# Side-chain swaps in a minibinder against a DinB superfamily protein

The target, a bacterial DinB superfamily protein: MNDFAALYHRDITRLRQEIDAYATEDALWLTTEGISNPAGNLCLHLIGNLRTFIGLGLGGYPYVRDRAAEFASRNIPKAELLAALDELLPIITDSVGKLSEEDLKKPYPDNPLGYEMSVGYFLIHLNGHLNYHLGQIDYHRRILTHNGAIPLASK

The starting minibinder, 94 residues long: QHDDDDDDDDDEIDEVLAPLYRQRSALRRALSKVERNHLRYMLYVLRRRRSGGGDGAFEDDDEDLDEDLAQIRILRRALARVDEEIAFYRRLRQ

Backbone model:
Amino acid sequence: MNDFAALYHRDITRLRQEIDAYATEDALWLTTEGISNPAGNLCLHLIGNLRTFIGLGLGGYPYVRDRAAEFASRNIPKAELLAALDELLPIITDSVGKLSEEDLKKPYPDNPLGYEMSVGYFLIHLNGHLNYHLGQIDYHRRILTHNGAIPLASK
Amino acid sequence: QHDDDDDDDDDEIDEVLAPLYRQRSALRRALSKVERNHLRYMLYVLRRRRSGGGDGAFEDDDEDLDEDLAQIRILRRALARVDEEIAFYRRLRQ
């Protein structure tokens, strides 16, 4: 498994752990001053983003994204979010894991960021985006549920 | 059957064409739904901007719209490829 596939596997697994660790399902959807997008919406957004640009765009896995719903949905059960993450994980690891070093140098088609870039460049961007929101979810959870840190990597 | 005539070749072409037609139908449905979802997202962004502007600091609205347009282009490309394959195999049948 290449380094990209290993890191996406690790970080999507961490996202699942973060969502599962919410003490109550309602907390996934709480907002407060300074936070517009609670963890439930960030989770849906990450799923939509990764399914679109990695699953569909690189792996050929069909997906119909609804970005408005990613931010407008409320009170989706935790079990449904976890099931969506369980579906996401093998799709992303397969889509990334079969890429060769030559594939990473090819242009990513359709310029989703508004400029030309390689597949490798875009995978770095998407991993950064995943971890940006993972950090937001982690602090949202700690502040609202008083749960402590979840270890990112084991020894 | 056991014969090596033109009907056997047409049957083999039809076996390739059938899944391509199903794939085309699935891609057309997906594209139509994604186009509707894009319109819904544009309306969502416009309503948010009318309600007071800039409190959606989470994402750049122009960058988000580029992402939605890219997903439409990805699906259109996949559909065009399937249409080309269908056209190729239909010519072989003639």

Two binder helices initially meet the site. Helix 1 lies along the target's Val64 to Ala68. Helix 2 covers the target's hydrophobic Phe53 and Leu56 and forms salt bridges with its Arg65, Arg67 and Asp110.

All structures and binding effects here come from computation, not experiment. Each candidate is made from, and compared with, the best design so far.

## 1. Positions 64 and 68

What happens when binder Asp64 and Asp68, in helix 2, both become Glu?

Predicted binding is reduced, so the starting design stays. Both longer acids still rest against target Arg67, and position 64 keeps its salt bridge. Helix 1 gains contacts with target Gly60 and Pro62, while its Tyr44 leaves target Phe71. These mixed changes do not clearly explain the decline.

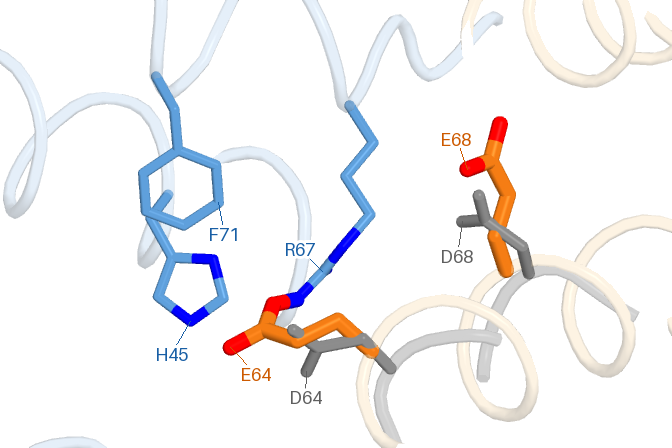
Asp64 to Glu and Asp68 to Glu beside target His45, Arg67 and Phe71, with old side chains gray, new ones orange and target residues blue. Each close-up shows one of several predicted models, with close polar atoms joined by dashes; the text follows the consensus of the predictions, so the two can differ.

## 2. Positions 55 and 64

How does the binder fare with Asp55 to Gly and Asp64 to Gln in helix 2?

The pair is predicted to be beneficial and is carried forward. Position 55 loses its backbone hydrogen bond to target Ser36, and position 64 trades its salt bridge with target Arg67 for a light touch on Ala68.

The binder shifts: its Gln23 hydrogen-bonds to the backbone of target Gly60, its Ala26 and Leu27 settle on target Pro62, and its Asn37 and Arg40 release target Arg65 and Asp66. The new seating may fit better, but neither swap can be credited alone.

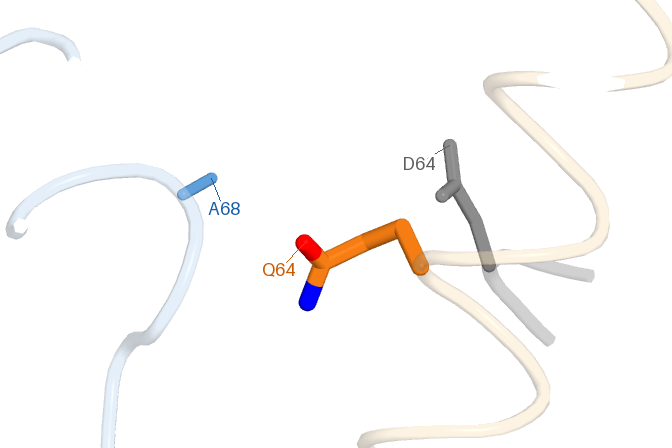
Asp64 to Gln near target Ala68, with the old binder laid onto the new pose.

## 3. Positions 78 and 81

What follows from Ala78 to Tyr with Arg81 to Lys, farther along helix 2?

Predicted binding is greatly reduced, and both swaps are dropped. Ala78 grazes target Leu56, and Arg81 hydrogen-bonds to the backbone of target Gly57. The candidate cannot be placed reliably, so its contacts are unknown. The ring may be too bulky, or lysine may miss the hydrogen bond.

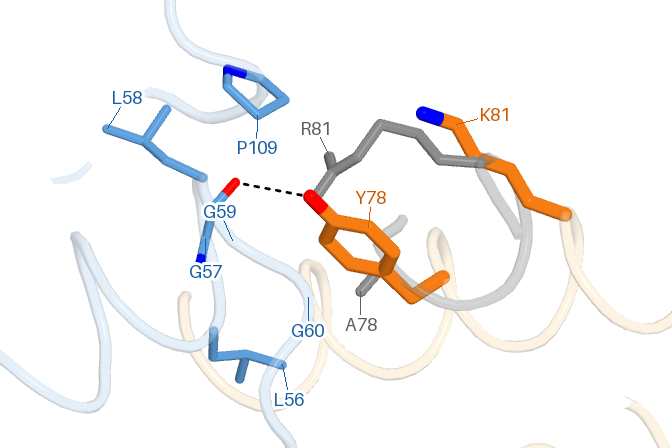
Ala78 to Tyr and Arg81 to Lys beside target Leu56 through Gly60 and Pro109.

## 4. Position 78

What does Ala78 to Val do alone?

It improves predicted binding and is kept. Where alanine only brushes target Leu56, valine sits against both Leu56 and Gly57. Its extra methyl groups probably fill a small gap. Elsewhere, binder Glu67 gains packing with target Arg65, and binder Arg77 loses packing with target Asp110.

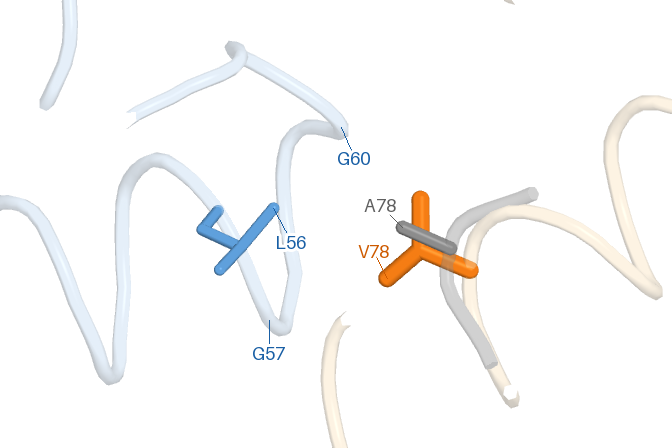
Ala78 to Val beside target Leu56, Gly57 and Gly60.

## 5. Positions 23 and 27

In helix 1, what is the effect of Gln23 to Ser with Leu27 to Asp?

The pair is predicted to be strongly deleterious and is discarded. Gln23 bonds to the backbone of target Gly60 and Leu27 covers target Pro62, but neither replacement holds a contact. The binder shifts, regaining its earlier Asn37 and Arg40 contacts while losing others. Serine may be too short, and aspartate is probably a poor partner for proline's nonpolar ring.

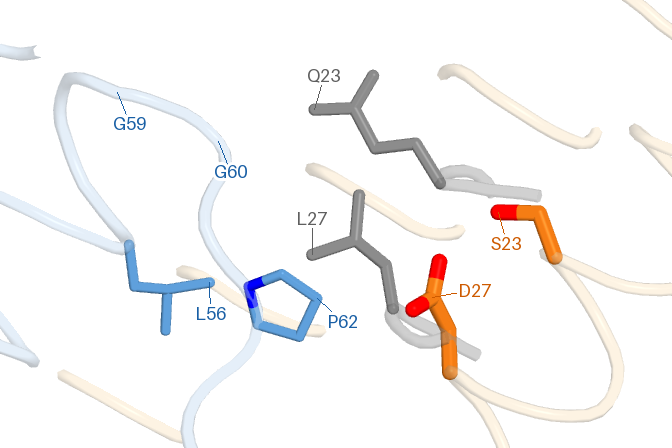
Gln23 to Ser and Leu27 to Asp near target Leu56, Gly59, Gly60 and Pro62.

## 6. Positions 70 and 78

How do Ala70 to His and Val78 to Phe, both in helix 2, compare with the best design so far?

Predicted binding falls sharply, so neither stays. Ala70 lightly touches target Asp110 and Val78 fits against target Leu56 and Gly57, whereas the candidate has no dependable pose. As in candidate 3, a ring at 78 may crowd the surface, though a second swap clouds both cases.

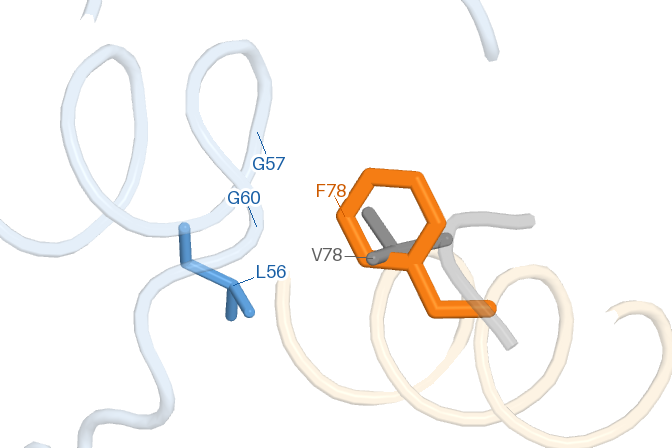
Val78 to Phe beside target Leu56, Gly57 and Gly60.

## 7. Positions 68 and 79

What comes of Asp68 to Tyr with Leu79 to Ile in helix 2?

Predicted binding is improved, and both are retained. Asp68 has no lasting contact, while tyrosine just reaches target Arg65 and Asp66. Position 79 stays off the target either way. So faint a new contact does not settle why the pair helps, or which swap matters.

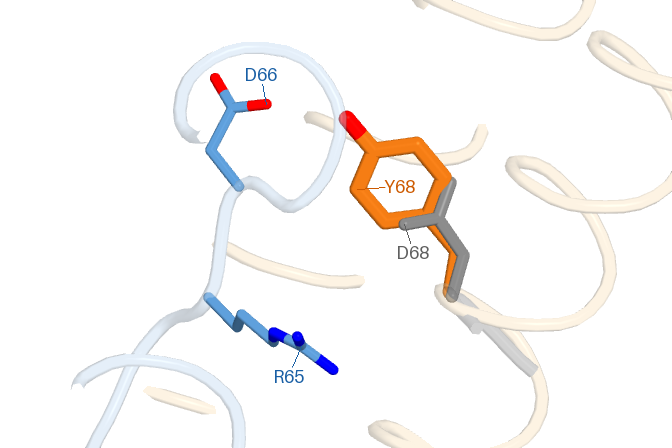
Asp68 to Tyr near target Arg65 and Asp66.

## 8. Position 78

What if binder Val78 becomes Asp?

This swap is predicted to be highly deleterious, and valine remains. Its packing against target Leu56 and Gly57 gives way to a complex that cannot be modelled with confidence. Aspartate is close to valine in size, so the likely problem is burying a charge against a nonpolar surface.

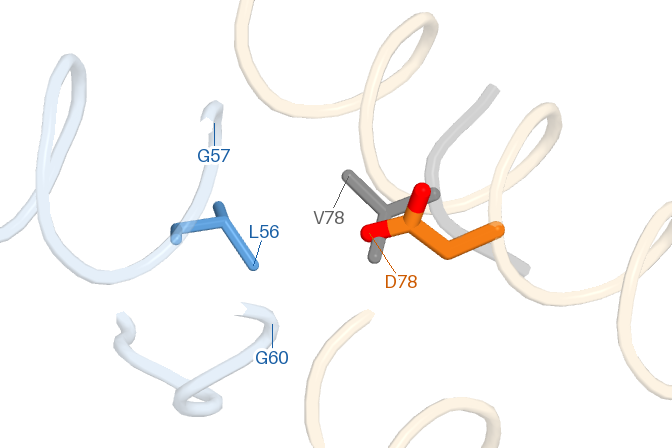
Val78 to Asp beside target Leu56, Gly57 and Gly60.

## 9. Positions 27 and 30

How does the design respond to Leu27 to Thr and Ala30 to Gly in helix 1?

Predicted binding drops steeply, and the pair is set aside. Leu27 rests on target Pro62, and Ala30 skims target Tyr63 and Val64; the candidate's placement is uncertain. Threonine offers less hydrophobic reach and glycine tends to loosen helices, so either could contribute.

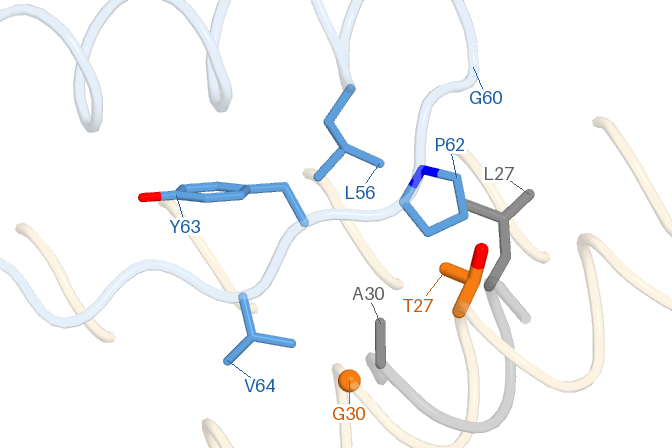
Leu27 to Thr and Ala30 to Gly near target Pro62, Tyr63 and Val64.

## 10. Positions 6 and 62

What do Asp6 to Arg in helix 1 and Asp62 to Leu in helix 2 change?

Together they are predicted to be neutral, and they are not adopted. Neither position holds a target contact before or after, which probably explains why such different chemistry is tolerated.

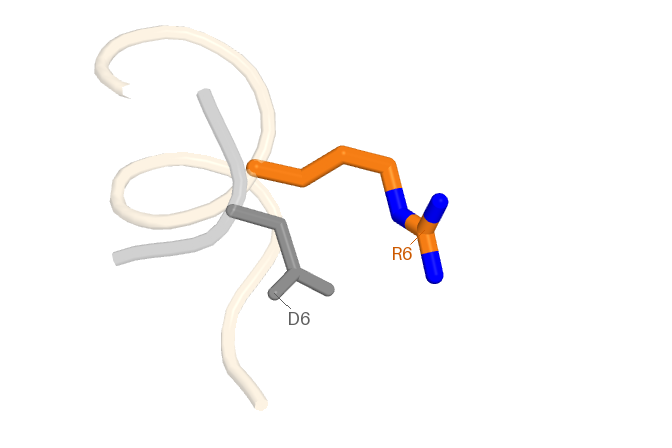
Asp6 to Arg, with no target residue close enough to draw.

## 11. Positions 27 and 77

Suppose Leu27 in helix 1 and Arg77 in helix 2 both become Trp: what results?

Predicted binding is much reduced, leaving the best design so far in place. Leu27 contacts target Pro62, while Arg77 lies against target Pro109 and hydrogen-bonds to its backbone. No trustworthy arrangement emerges with the tryptophans. Excess bulk at either site, or the missing arginine bond, could be responsible.

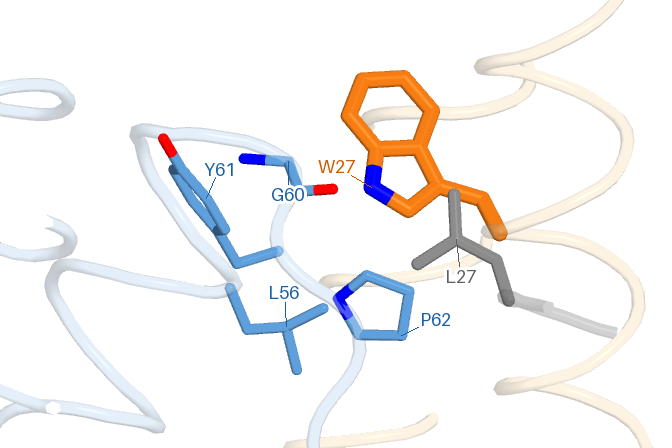
Leu27 to Trp beside target Leu56, Gly60, Tyr61 and Pro62.

## 12. Positions 2 and 67

Where does His2 to Glu, in the binder's opening loop, lead when paired with Glu67 to Ser in helix 2?

The combination is predicted to be beneficial and becomes the best design so far. Position 2 has no stable contact in either form. Glu67 leans on target Arg65 and Arg67 and forms a salt bridge with Arg65; serine keeps only the Arg67 packing. Binder Gln64 gains a hydrogen bond to the backbone of target Arg67. The smaller residue may allow a closer fit, although its effect is not isolated.

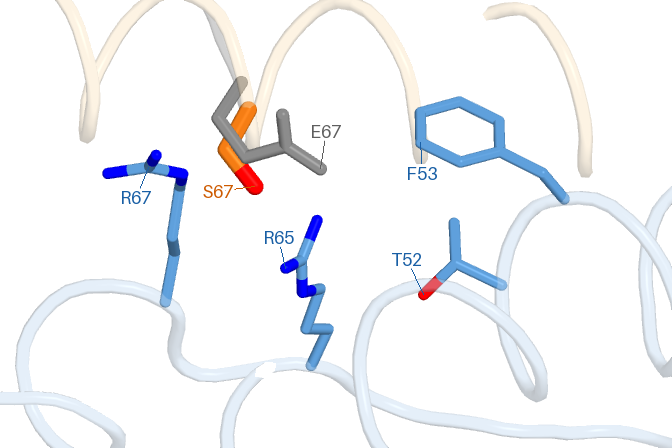
Glu67 to Ser among target Thr52, Phe53, Arg65 and Arg67.

## 13. Positions 25 and 47

What about Ser25 to Ala and Arg47 to Ala in helix 1?

Predicted binding is essentially unchanged, and the swaps are left behind. Neither the old nor the new residues engage the target steadily, consistent with these positions lying outside the interface.

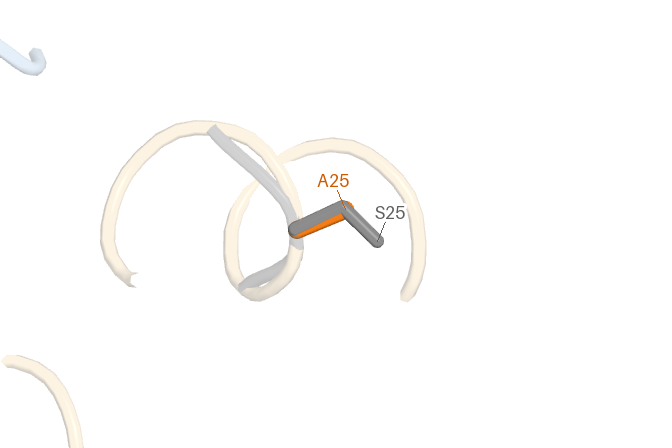
Ser25 to Ala, with no target residue near enough to show.

## 14. Position 57

How does Ala57 to Asn, early in helix 2, affect the design?

It is predicted to be neutral, so alanine stays. Asparagine can form hydrogen bonds, but like alanine it finds no regular partner on the target.

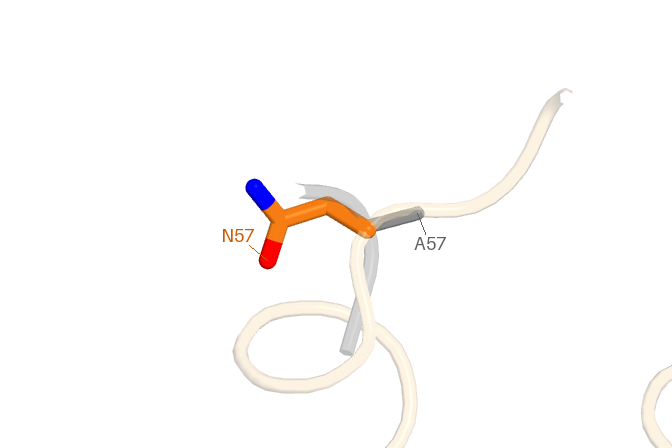
Ala57 to Asn, with no target residue within drawing range.

## 15. Positions 19 and 70

What is the outcome of Pro19 to Ala in helix 1 with Ala70 to Ile in helix 2?

Predicted binding stays about the same, and neither is taken up. Position 19 remains clear of the target. Ala70 only grazes target Asp110, whereas isoleucine nestles against target Phe53 and Pro112. Binder Glu63, however, loses its packing with target Arg67, which may offset the gain.

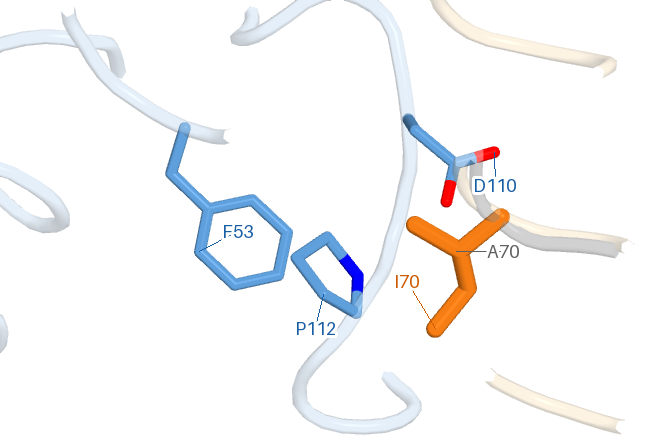
Ala70 to Ile near target Phe53, Asp110 and Pro112.

## 16. Position 74

What happens with Ile74 to Gln in helix 2?

The swap is predicted to be severely deleterious and is rejected. Isoleucine presses against target Phe53, Leu56 and Asp110. Glutamine keeps only Leu56 and adds a hydrogen bond to the backbone of target Thr52. Binder Arg77 gains a salt bridge to target Asp110, but binder Glu63 and Gln64 lose contacts with target Arg67 and Asp66, respectively. The new polar bonds apparently cannot replace the hydrophobic packing.

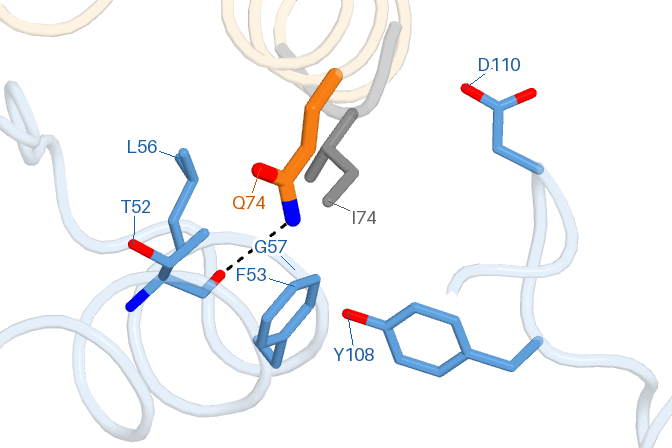
Ile74 to Gln among target Thr52, Phe53, Leu56 and Asp110.

## The resulting design and what the target wants

Candidate 12 is the overall best, with predicted binding far better than at the start. It carries His2 to Glu, Asp55 to Gly, Asp64 to Gln, Glu67 to Ser, Asp68 to Tyr, Ala78 to Val and Leu79 to Ile.

Its sequence: QEDDDDDDDDDEIDEVLAPLYRQRSALRRALSKVERNHLRYMLYVLRRRRSGGGGGAFEDDDEQLDSYLAQIRILRRVIARVDEEIAFYRRLRQ

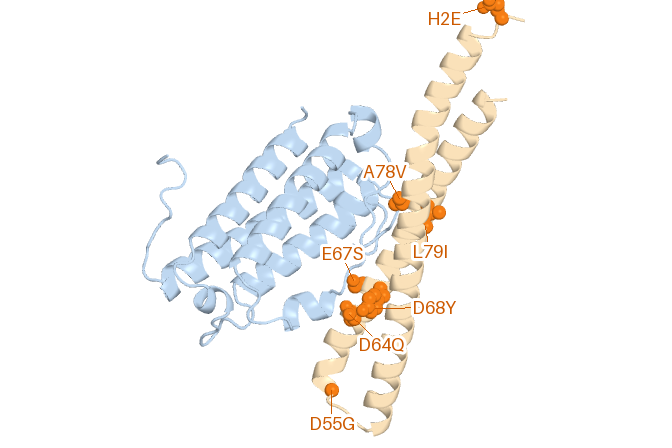
The final complex, with the target pale blue, the binder pale orange and side chains that differ from the start as orange spheres.

The predictions favor aliphatic side chains over the target's Phe53, Leu56 and Gly57, supplied by binder Ile74, Leu75 and Val78. Single swaps give the clearest evidence: isoleucine outperforms glutamine at 74, and valine outperforms alanine and aspartate at 78. On helix 1, paired swaps suggest keeping Leu27 against target Pro62 and Gln23 within reach of the target's Gly60 backbone.

Around this core, the favored design uses polar residues. Binder Gln64 and Gln71 hydrogen-bond to the target backbone between Arg65 and Ala68, with a small Ser67 alongside. Binder Glu63 and Arg73 pair with target Arg67 and Asp110, respectively. Not every salt bridge needs preserving, since those at binder positions 64 and 67 disappear in candidates with improved predicted binding.

The predictions argue against an acid at 78 or a polar amide at 74. Less certainly, because the swaps come in pairs, they also disfavor aromatic rings at 78 and small polar or very bulky residues at 27.